# Nanobody contacts on a mixed polar and apolar face of AM1_1885

A surface that combines small apolar patches with exposed charges poses two chemical problems at once: a binder must cover the patches closely, and it must replace the water it strips from polar groups. The cyanobacterial UPF0367 protein AM1_1885 presents such a site, where a helix lies beside strand and loop residues.

The target sequence is: MYTIDISLRGTPLGLSVQRKESADAEALYQQVLAAIKSGNPTILEMTCDREPDKKAAVLVNEITAVQLSDKSGGAGAGRAAGFFELGA

The starting nanobody is: QLQLVESGGGLVQAGGSLRLSCTASGSTGNMGWFRQGPGKEREFVAYITWDGIDTYYADSVKGRFTISRDNAKNTLYLQMNSLKSEDTAVYYCAAQDADIPSDYHVWGKGTRVTVSS

The predicted pose of the binder on its target:
């Protein structure tokens, strides 16, 4: 499992989505980078392989960081990977 | 449904060059190249924005590979120079469908590149 973590301005809460395949995760990471740099689109709608019936949308201009990792930080700790990652 | 077809793969000696093409059946957003070497997961190679202005490269190919696109022909290119045996892989084209925005990409079937010593 590969995780894309999106940090948002003004909140320790973020969006965390997962992809089974590394290529899908990397493609999403590049899509987010391109959106941040270009400002287009202004809204990203995101889904997660682990929670396929849920969708979340973020304002691109509110994104402060994007991170790709090959493990979910919360996967083994009983926290559901998905649309959110709580900070410490 | 958007479809992608890669071409231009083949056998090439180390130090050589090869140009890959990917033709899309319709309008595309951002596009990229990925590759899968023997026994490895598919990995990122290069990515280009819909307007062709911004490009991104994996560290392992930077300075040797150039991604480009021709939107009038719905075609993505990868110019590969100074090829190494480590570049041996199946190369896959990935694209967003411009008519159906999604946080997933459509993938082609791949074209094989073999770099011999």
């Amino acid at each position: 499992m590969y995780t894309i973590d999106i940090s948002l301005r003004g909140t320790p809460l973020g969006l965390s989505v997962q992809r089974k395949e590394s290529a899908d995760a990397e493609a999403l990471y590049q899509q987010v980078l391109a959106a941040i740099k270009s400002g287009n689109p202004t809204i990203l709608e995101m889904t997660c392989d682990r929670e396929p019936d849920k969708k979340a949308a973020v304002l691109v201009n509110e994104i402060t960081a994007v991170q790709l990792s090959d493990k979910s930080g919360g996967a083994g700790a009983g926290r559901a990977a998905g649309f959110f990652e709580l900070g410490a | 449904q958007l479809q992608l077809v890669e071409s231009g793969g083949g056998l090439v000696q180390a130090g050589g060059s090869l140009r890959l093409s990917c033709t899309a059946s319709g309008s595309t957003g951002n596009m990229g190249w990925f590759r899968q070497g023997p026994g490895k997961e598919r990995e990122f190679v290069a990515y280009i924005t819909w307007d062709g202005i911004d490009t991104y490269y994996a560290d392992s190919v930077k300075g040797r590979f150039t991604i480009s696109r021709d939107n009038a022909k719905n075609t993505l290119y990868l110019q590969m120079n100074s090829l190494k045996s480590e570049d041996t892989a199946v190369y896959y084209c990935a694209a967003q469908d411009a008519d159906i925005p999604s946080d997933y990409h459509v993938w082609g079937k791949g074209t094989r590149v073999t770099v011999s010593s």

Every structure here is a prediction, and every outcome is inferred from those models without measurement. Numbering runs sequentially along each chain and follows no antibody scheme.

In the starting model, binder framework residues Phe34 and Phe44 lie against the target helix, while the CDR2 region meets its far end. In CDR3, binder Asp103 forms a salt bridge and a backbone hydrogen bond with target Arg19, rests against Met46 and Thr47, and hydrogen-bonds to the side chain and backbone of Thr47. Binder Tyr104 leans on target Arg19 and hydrogen-bonds to Asp49. Each candidate is made from, and compared with, the working design, meaning the highest-ranked sequence so far.

## CDR3 beside target Arg19

The first candidate, Y47W+D103I+Y104H, ranks lower than the starting design. It alters both CDR3 residues along with binder Tyr47, which flanks CDR2 and lies on target Gln30 and Gln31. No reliable pose emerges, and the loss cannot be assigned to any one mutation.

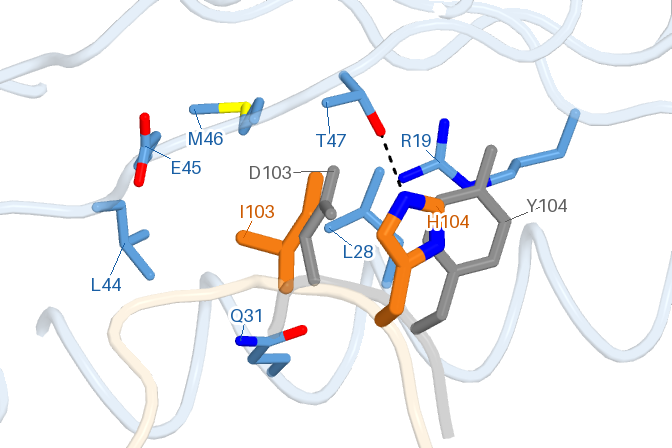
D103I and Y104H near target Arg19, Met46 and Thr47, with old side chains in gray, new ones in orange and target residues in blue. Each close-up shows one of several predicted models, with close polar atoms joined by dashes; some don't hold up in repeat predictions, and the text doesn't count them.

Y47L+D103Y+Y104E is also disfavored by the calculation. The same positions receive different chemistry, and again the nanobody cannot be placed with confidence. Both triple mutants remove the Asp103 salt bridge, though neither tests it alone.

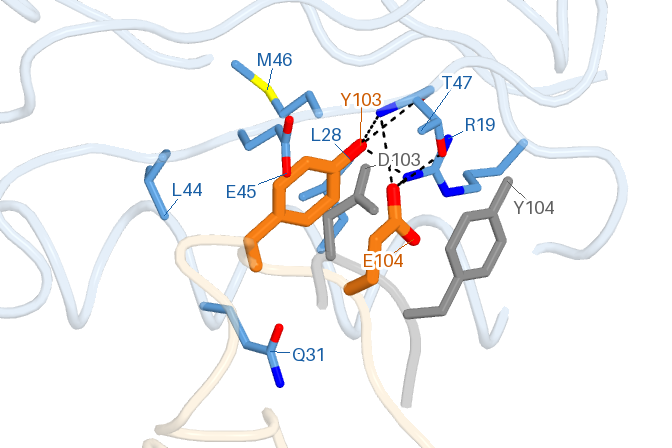
D103Y and Y104E beside target Arg19, Glu45, Met46 and Thr47.

The single mutation Y104D is predicted to impair binding. It exchanges the ring lying on target Arg19 for a short carboxylate. Repulsion from target Asp49 is plausible, but the model is too uncertain to show the new contacts.

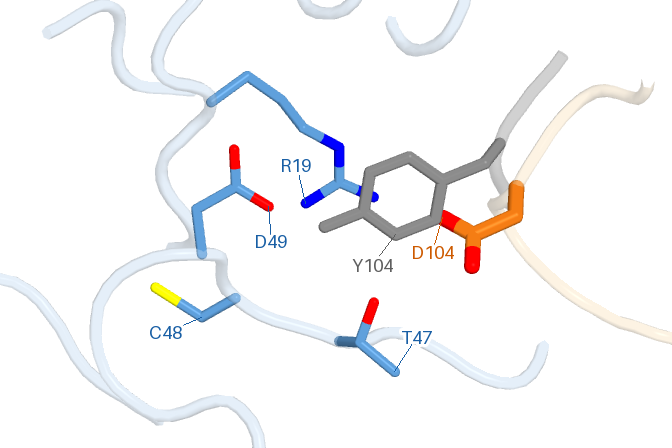
Y104D with target Arg19, Thr47, Cys48 and Asp49.

D103Y alone ranks lower. A bulky neutral ring replaces the compact acid that links target Arg19 and Thr47, and the complex has no dependable geometry. Either lost charge or added volume could be responsible.

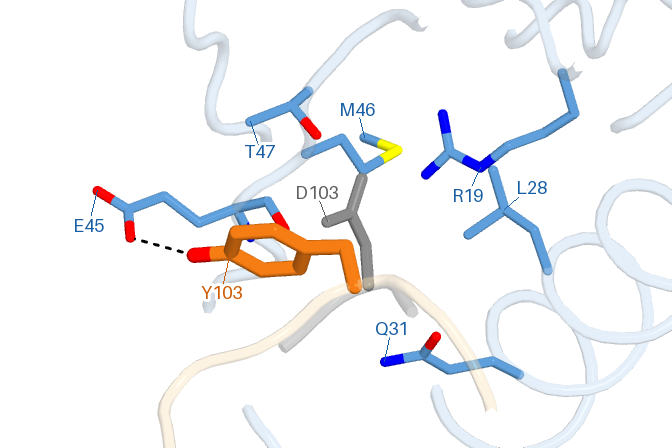
D103Y among target Arg19, Leu28, Met46 and Thr47.

The calculation disfavors D103E as well. Glutamate keeps the charge and adds only a methylene group, yet it yields no trustworthy pose. This suggests that the network around target Arg19 and Thr47 depends on the reach of the side chain, and that negative charge is not enough.

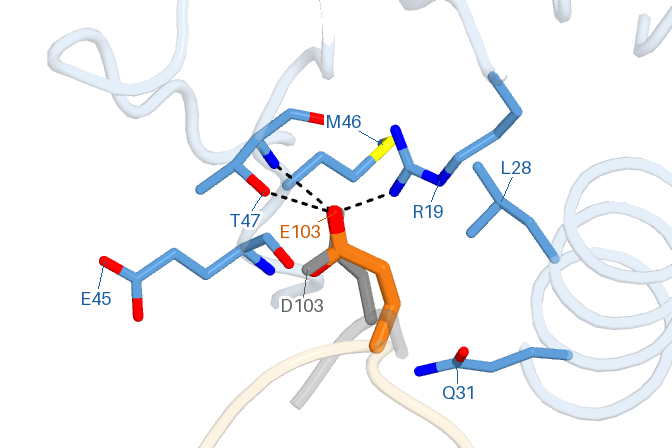
D103E near target Arg19, Glu45, Met46 and Thr47.

With Y104W, predicted binding is impaired. Tryptophan remains aromatic but is larger and lacks the hydroxyl that tyrosine can offer target Asp49. Its placement is unresolved, so a poor fit is only an inference.

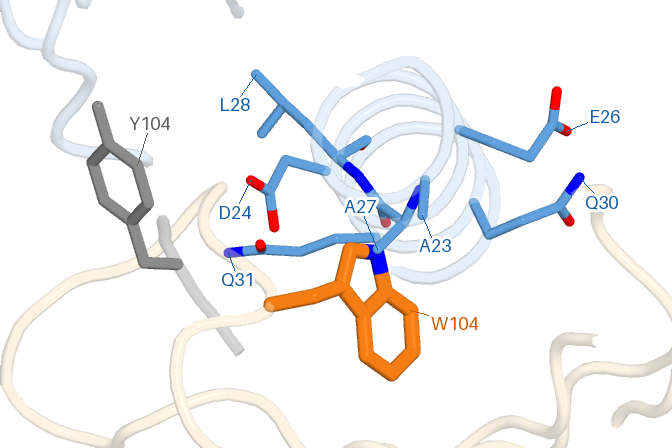
Y104W laid onto the earlier design's pose, with target helix residues including Asp24, Ala27 and Gln31.

D103L ranks below the working design, which is still the starting sequence. Leucine branches much as aspartate does, but its side chain can form neither the salt bridge to target Arg19 nor the hydrogen bonds to Thr47. The lack of a credible pose is consistent with a need for polarity here.

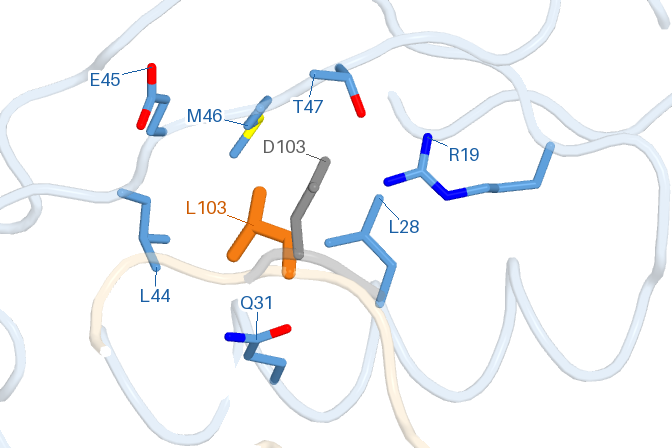
D103L surrounded by target Arg19, Leu28, Met46 and Thr47.

## The CDR2 region and CDR3 together

W50F+Y56F+D103N ranks higher and becomes the working design. In CDR2, binder Trp50 only grazes target Asn40, and Phe50 has no persistent contact. Nearby, Tyr56 skims the target helix, whereas Phe56 settles against Leu33, Ala34 and Lys37. Asn103 trades the salt bridge for a hydrogen bond to target Arg19, retains the backbone bond and the Met46 contact, and leaves Thr47 for Leu28 and the backbone of Glu45.

Elsewhere, binder Tyr47 gains contact with target Ala34, binder Tyr104 gains a hydrogen bond to target Arg19, and binder Arg42 loses its backbone bond to target Ser22. This candidate alone cannot show which mutation helps.

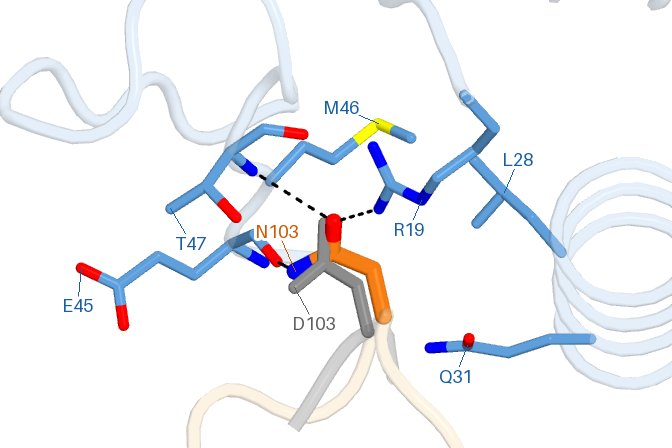
D103N with target Arg19, Leu28, Glu45 and Met46.

The reversion N103D is favored by the calculation and is carried forward. Aspartate recovers the salt bridge to target Arg19 and the hydrogen bonds to Thr47. Asparagine therefore appears merely tolerated, and the preceding gain points to W50F+Y56F, both of which remain.

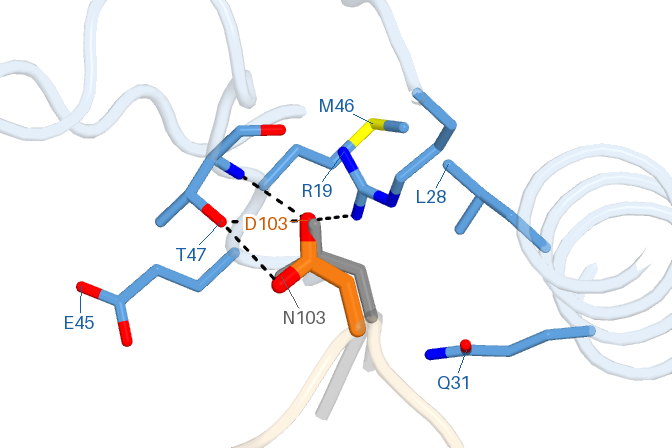
N103D beside target Arg19, Met46 and Thr47.

Y104L ranks lower. Tyrosine now packs against and hydrogen-bonds to both Arg19 and Asp49 of the target, while leucine only brushes Arg19 and Thr47. A new contact between binder Asp103 and target Glu45 apparently does not compensate for the missing polar group.

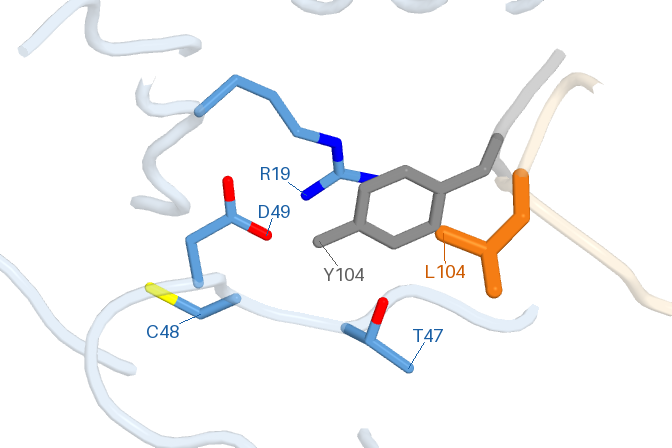
Y104L near target Arg19, Thr47 and Asp49.

S102G+D103E+H105Y is strongly disfavored. Binder Ser102 scarcely reaches target Gln31, and binder His105 lies on target Ala27 and Gln31, but their replacements cannot be located reliably. D103E, already unfavorable alone, probably contributes, although a more flexible loop or a larger ring at 105 may add to the cost.

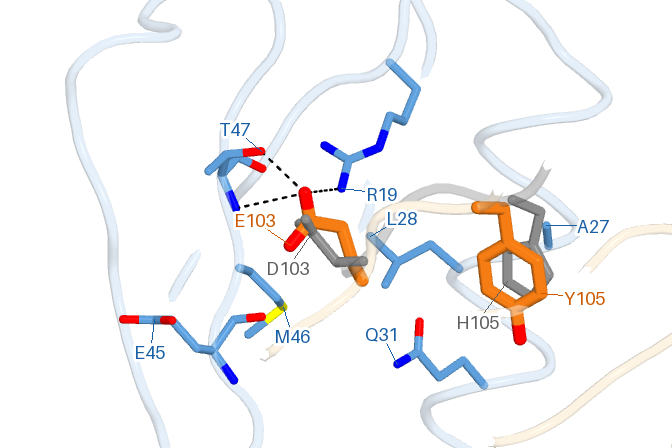
D103E and H105Y with target Arg19, Ala27, Gln31 and Thr47.

## The face of the target helix

F56Y ranks far lower. Tyrosine still meets target Ala34 and Lys37 but loses Leu33, and binder Tyr47 loses its contact with target Ala34. Since only a hydroxyl is added, the likely explanation is that a polar ring tip sits poorly on this apolar patch. The comparison isolates Phe56 as a contributor to the earlier gain.

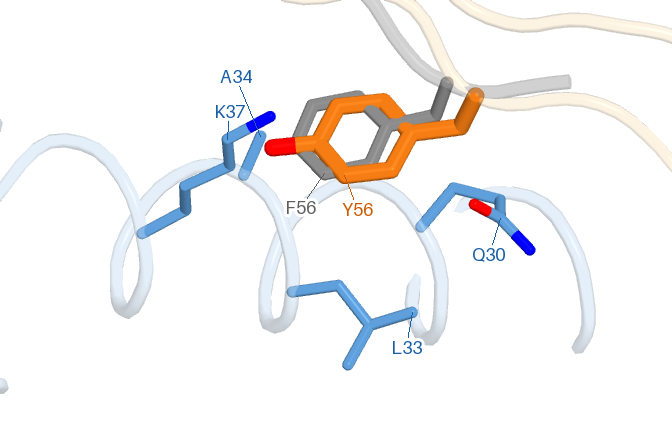
F56Y against target Gln30, Leu33, Ala34 and Lys37.

Q96T, at the base of CDR3, is predicted to impair binding. Binder Gln96 rests against target Gln31, which threonine hardly touches. The shorter, branched side chain probably lacks the necessary reach.

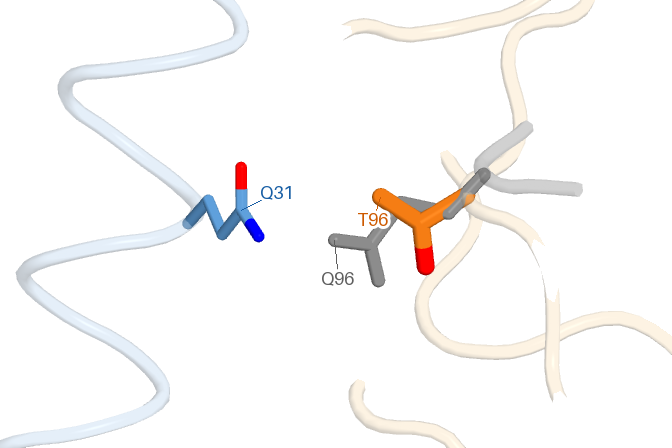
Q96T next to target Gln31.

The calculation strongly disfavors Y47R. Binder Tyr47 covers target Gln30, Gln31 and Ala34, whereas the arginine candidate has no well-defined docking arrangement. A flexible cation is presumably a poor substitute for a flat ring on this uncharged stretch of helix.

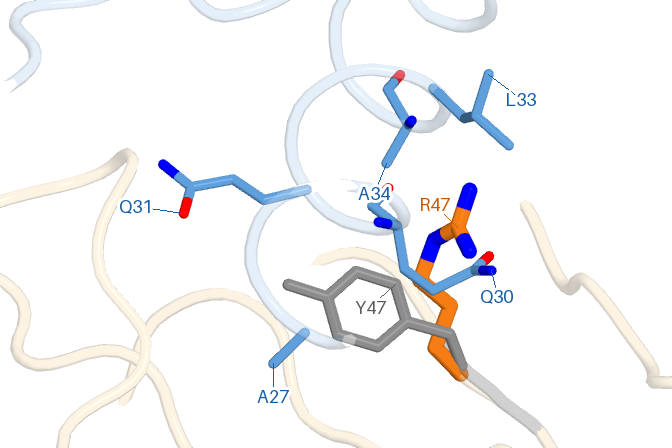
Y47R laid onto the earlier design's pose, near target Gln30, Gln31 and Ala34.

## The target's Asp49 loop and helix end

Y104R is predicted to improve binding and joins the working design. Arginine keeps tyrosine's packing against target Arg19, though not the hydrogen bond to it, and forms a salt bridge with Asp49 and a hydrogen bond to Thr47. These interactions seem to outweigh the cost of bringing a positive charge close to Arg19.

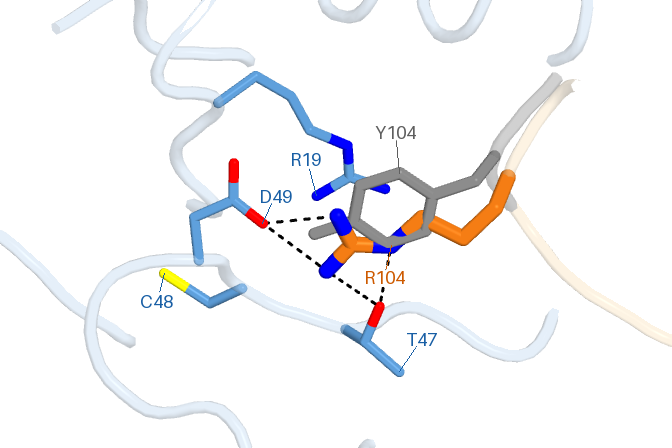
Y104R with target Arg19, Thr47 and Asp49.

R104K ranks lower. Lysine preserves the salt bridge to target Asp49 and the contact with Arg19 but loses the hydrogen bond to Thr47, while binder Phe50 gains contact with target Asn40. Arginine's broad guanidinium group may engage Thr47 and Asp49 together more readily than a single amine can.

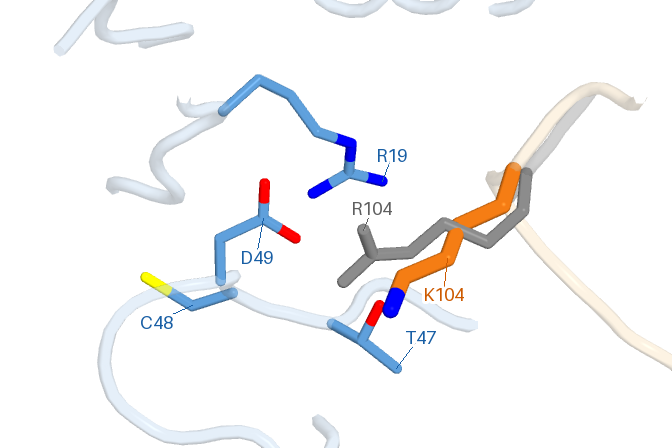
R104K beside target Arg19, Thr47 and Asp49.

F56Y, now made alongside Arg104, again ranks far lower. Tyrosine hydrogen-bonds to target Lys37 and stays against it, but gives up both Leu33 and Ala34. The new bond appears to be worth less than the apolar packing it replaces.

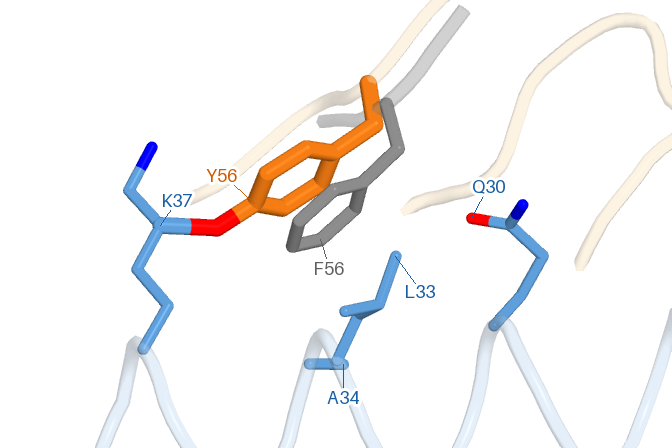
F56Y near target Leu33, Ala34 and Lys37.

## The interface as a whole

The best design carries W50F+Y56F+Y104R and ranks far higher than the start, although its predicted interface is only moderately confident.

Its sequence is: QLQLVESGGGLVQAGGSLRLSCTASGSTGNMGWFRQGPGKEREFVAYITFDGIDTFYADSVKGRFTISRDNAKNTLYLQMNSLKSEDTAVYYCAAQDADIPSDRHVWGKGTRVTVSS

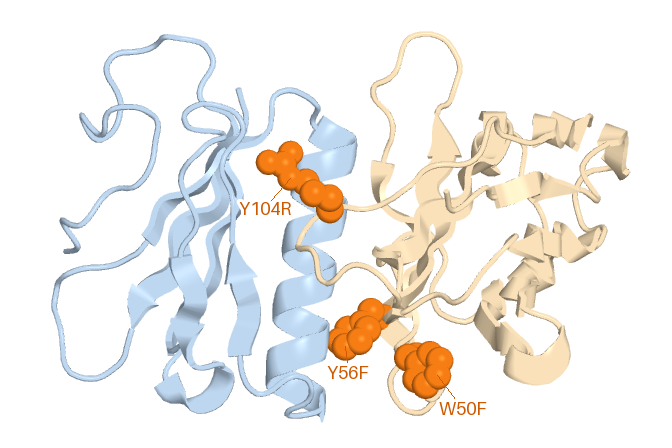
The whole final complex, with the target in pale blue, the binder in pale orange and side chains that differ from the start as orange spheres.

On the polar side of the site, the predictions favor closely matched side chains. Binder position 103 is best served by aspartate, short and charged, linking target Arg19 and Thr47. Asparagine is a lesser substitute, and glutamate, leucine and tyrosine are disfavored. Position 104 favors arginine, which reaches target Thr47 and Asp49 together. Lysine and tyrosine rank below it, and aspartate, leucine and tryptophan rank below tyrosine.

Along the helix, the predictions favor an apolar phenylalanine at binder position 56 over target Leu33, Ala34 and Lys37, tyrosine over arginine at 47, and glutamine over threonine at 96. Phe50 is never tested alone and makes no steady contact. Binder Phe34, Glu41, Arg42, Phe44, Asp54, His105 and Trp107 complete the modelled interface, but their individual importance is untested. The changes to avoid include several that look conservative: a hydroxyl added at 56, an extra methylene at 103, and an amine in place of the guanidinium at 104.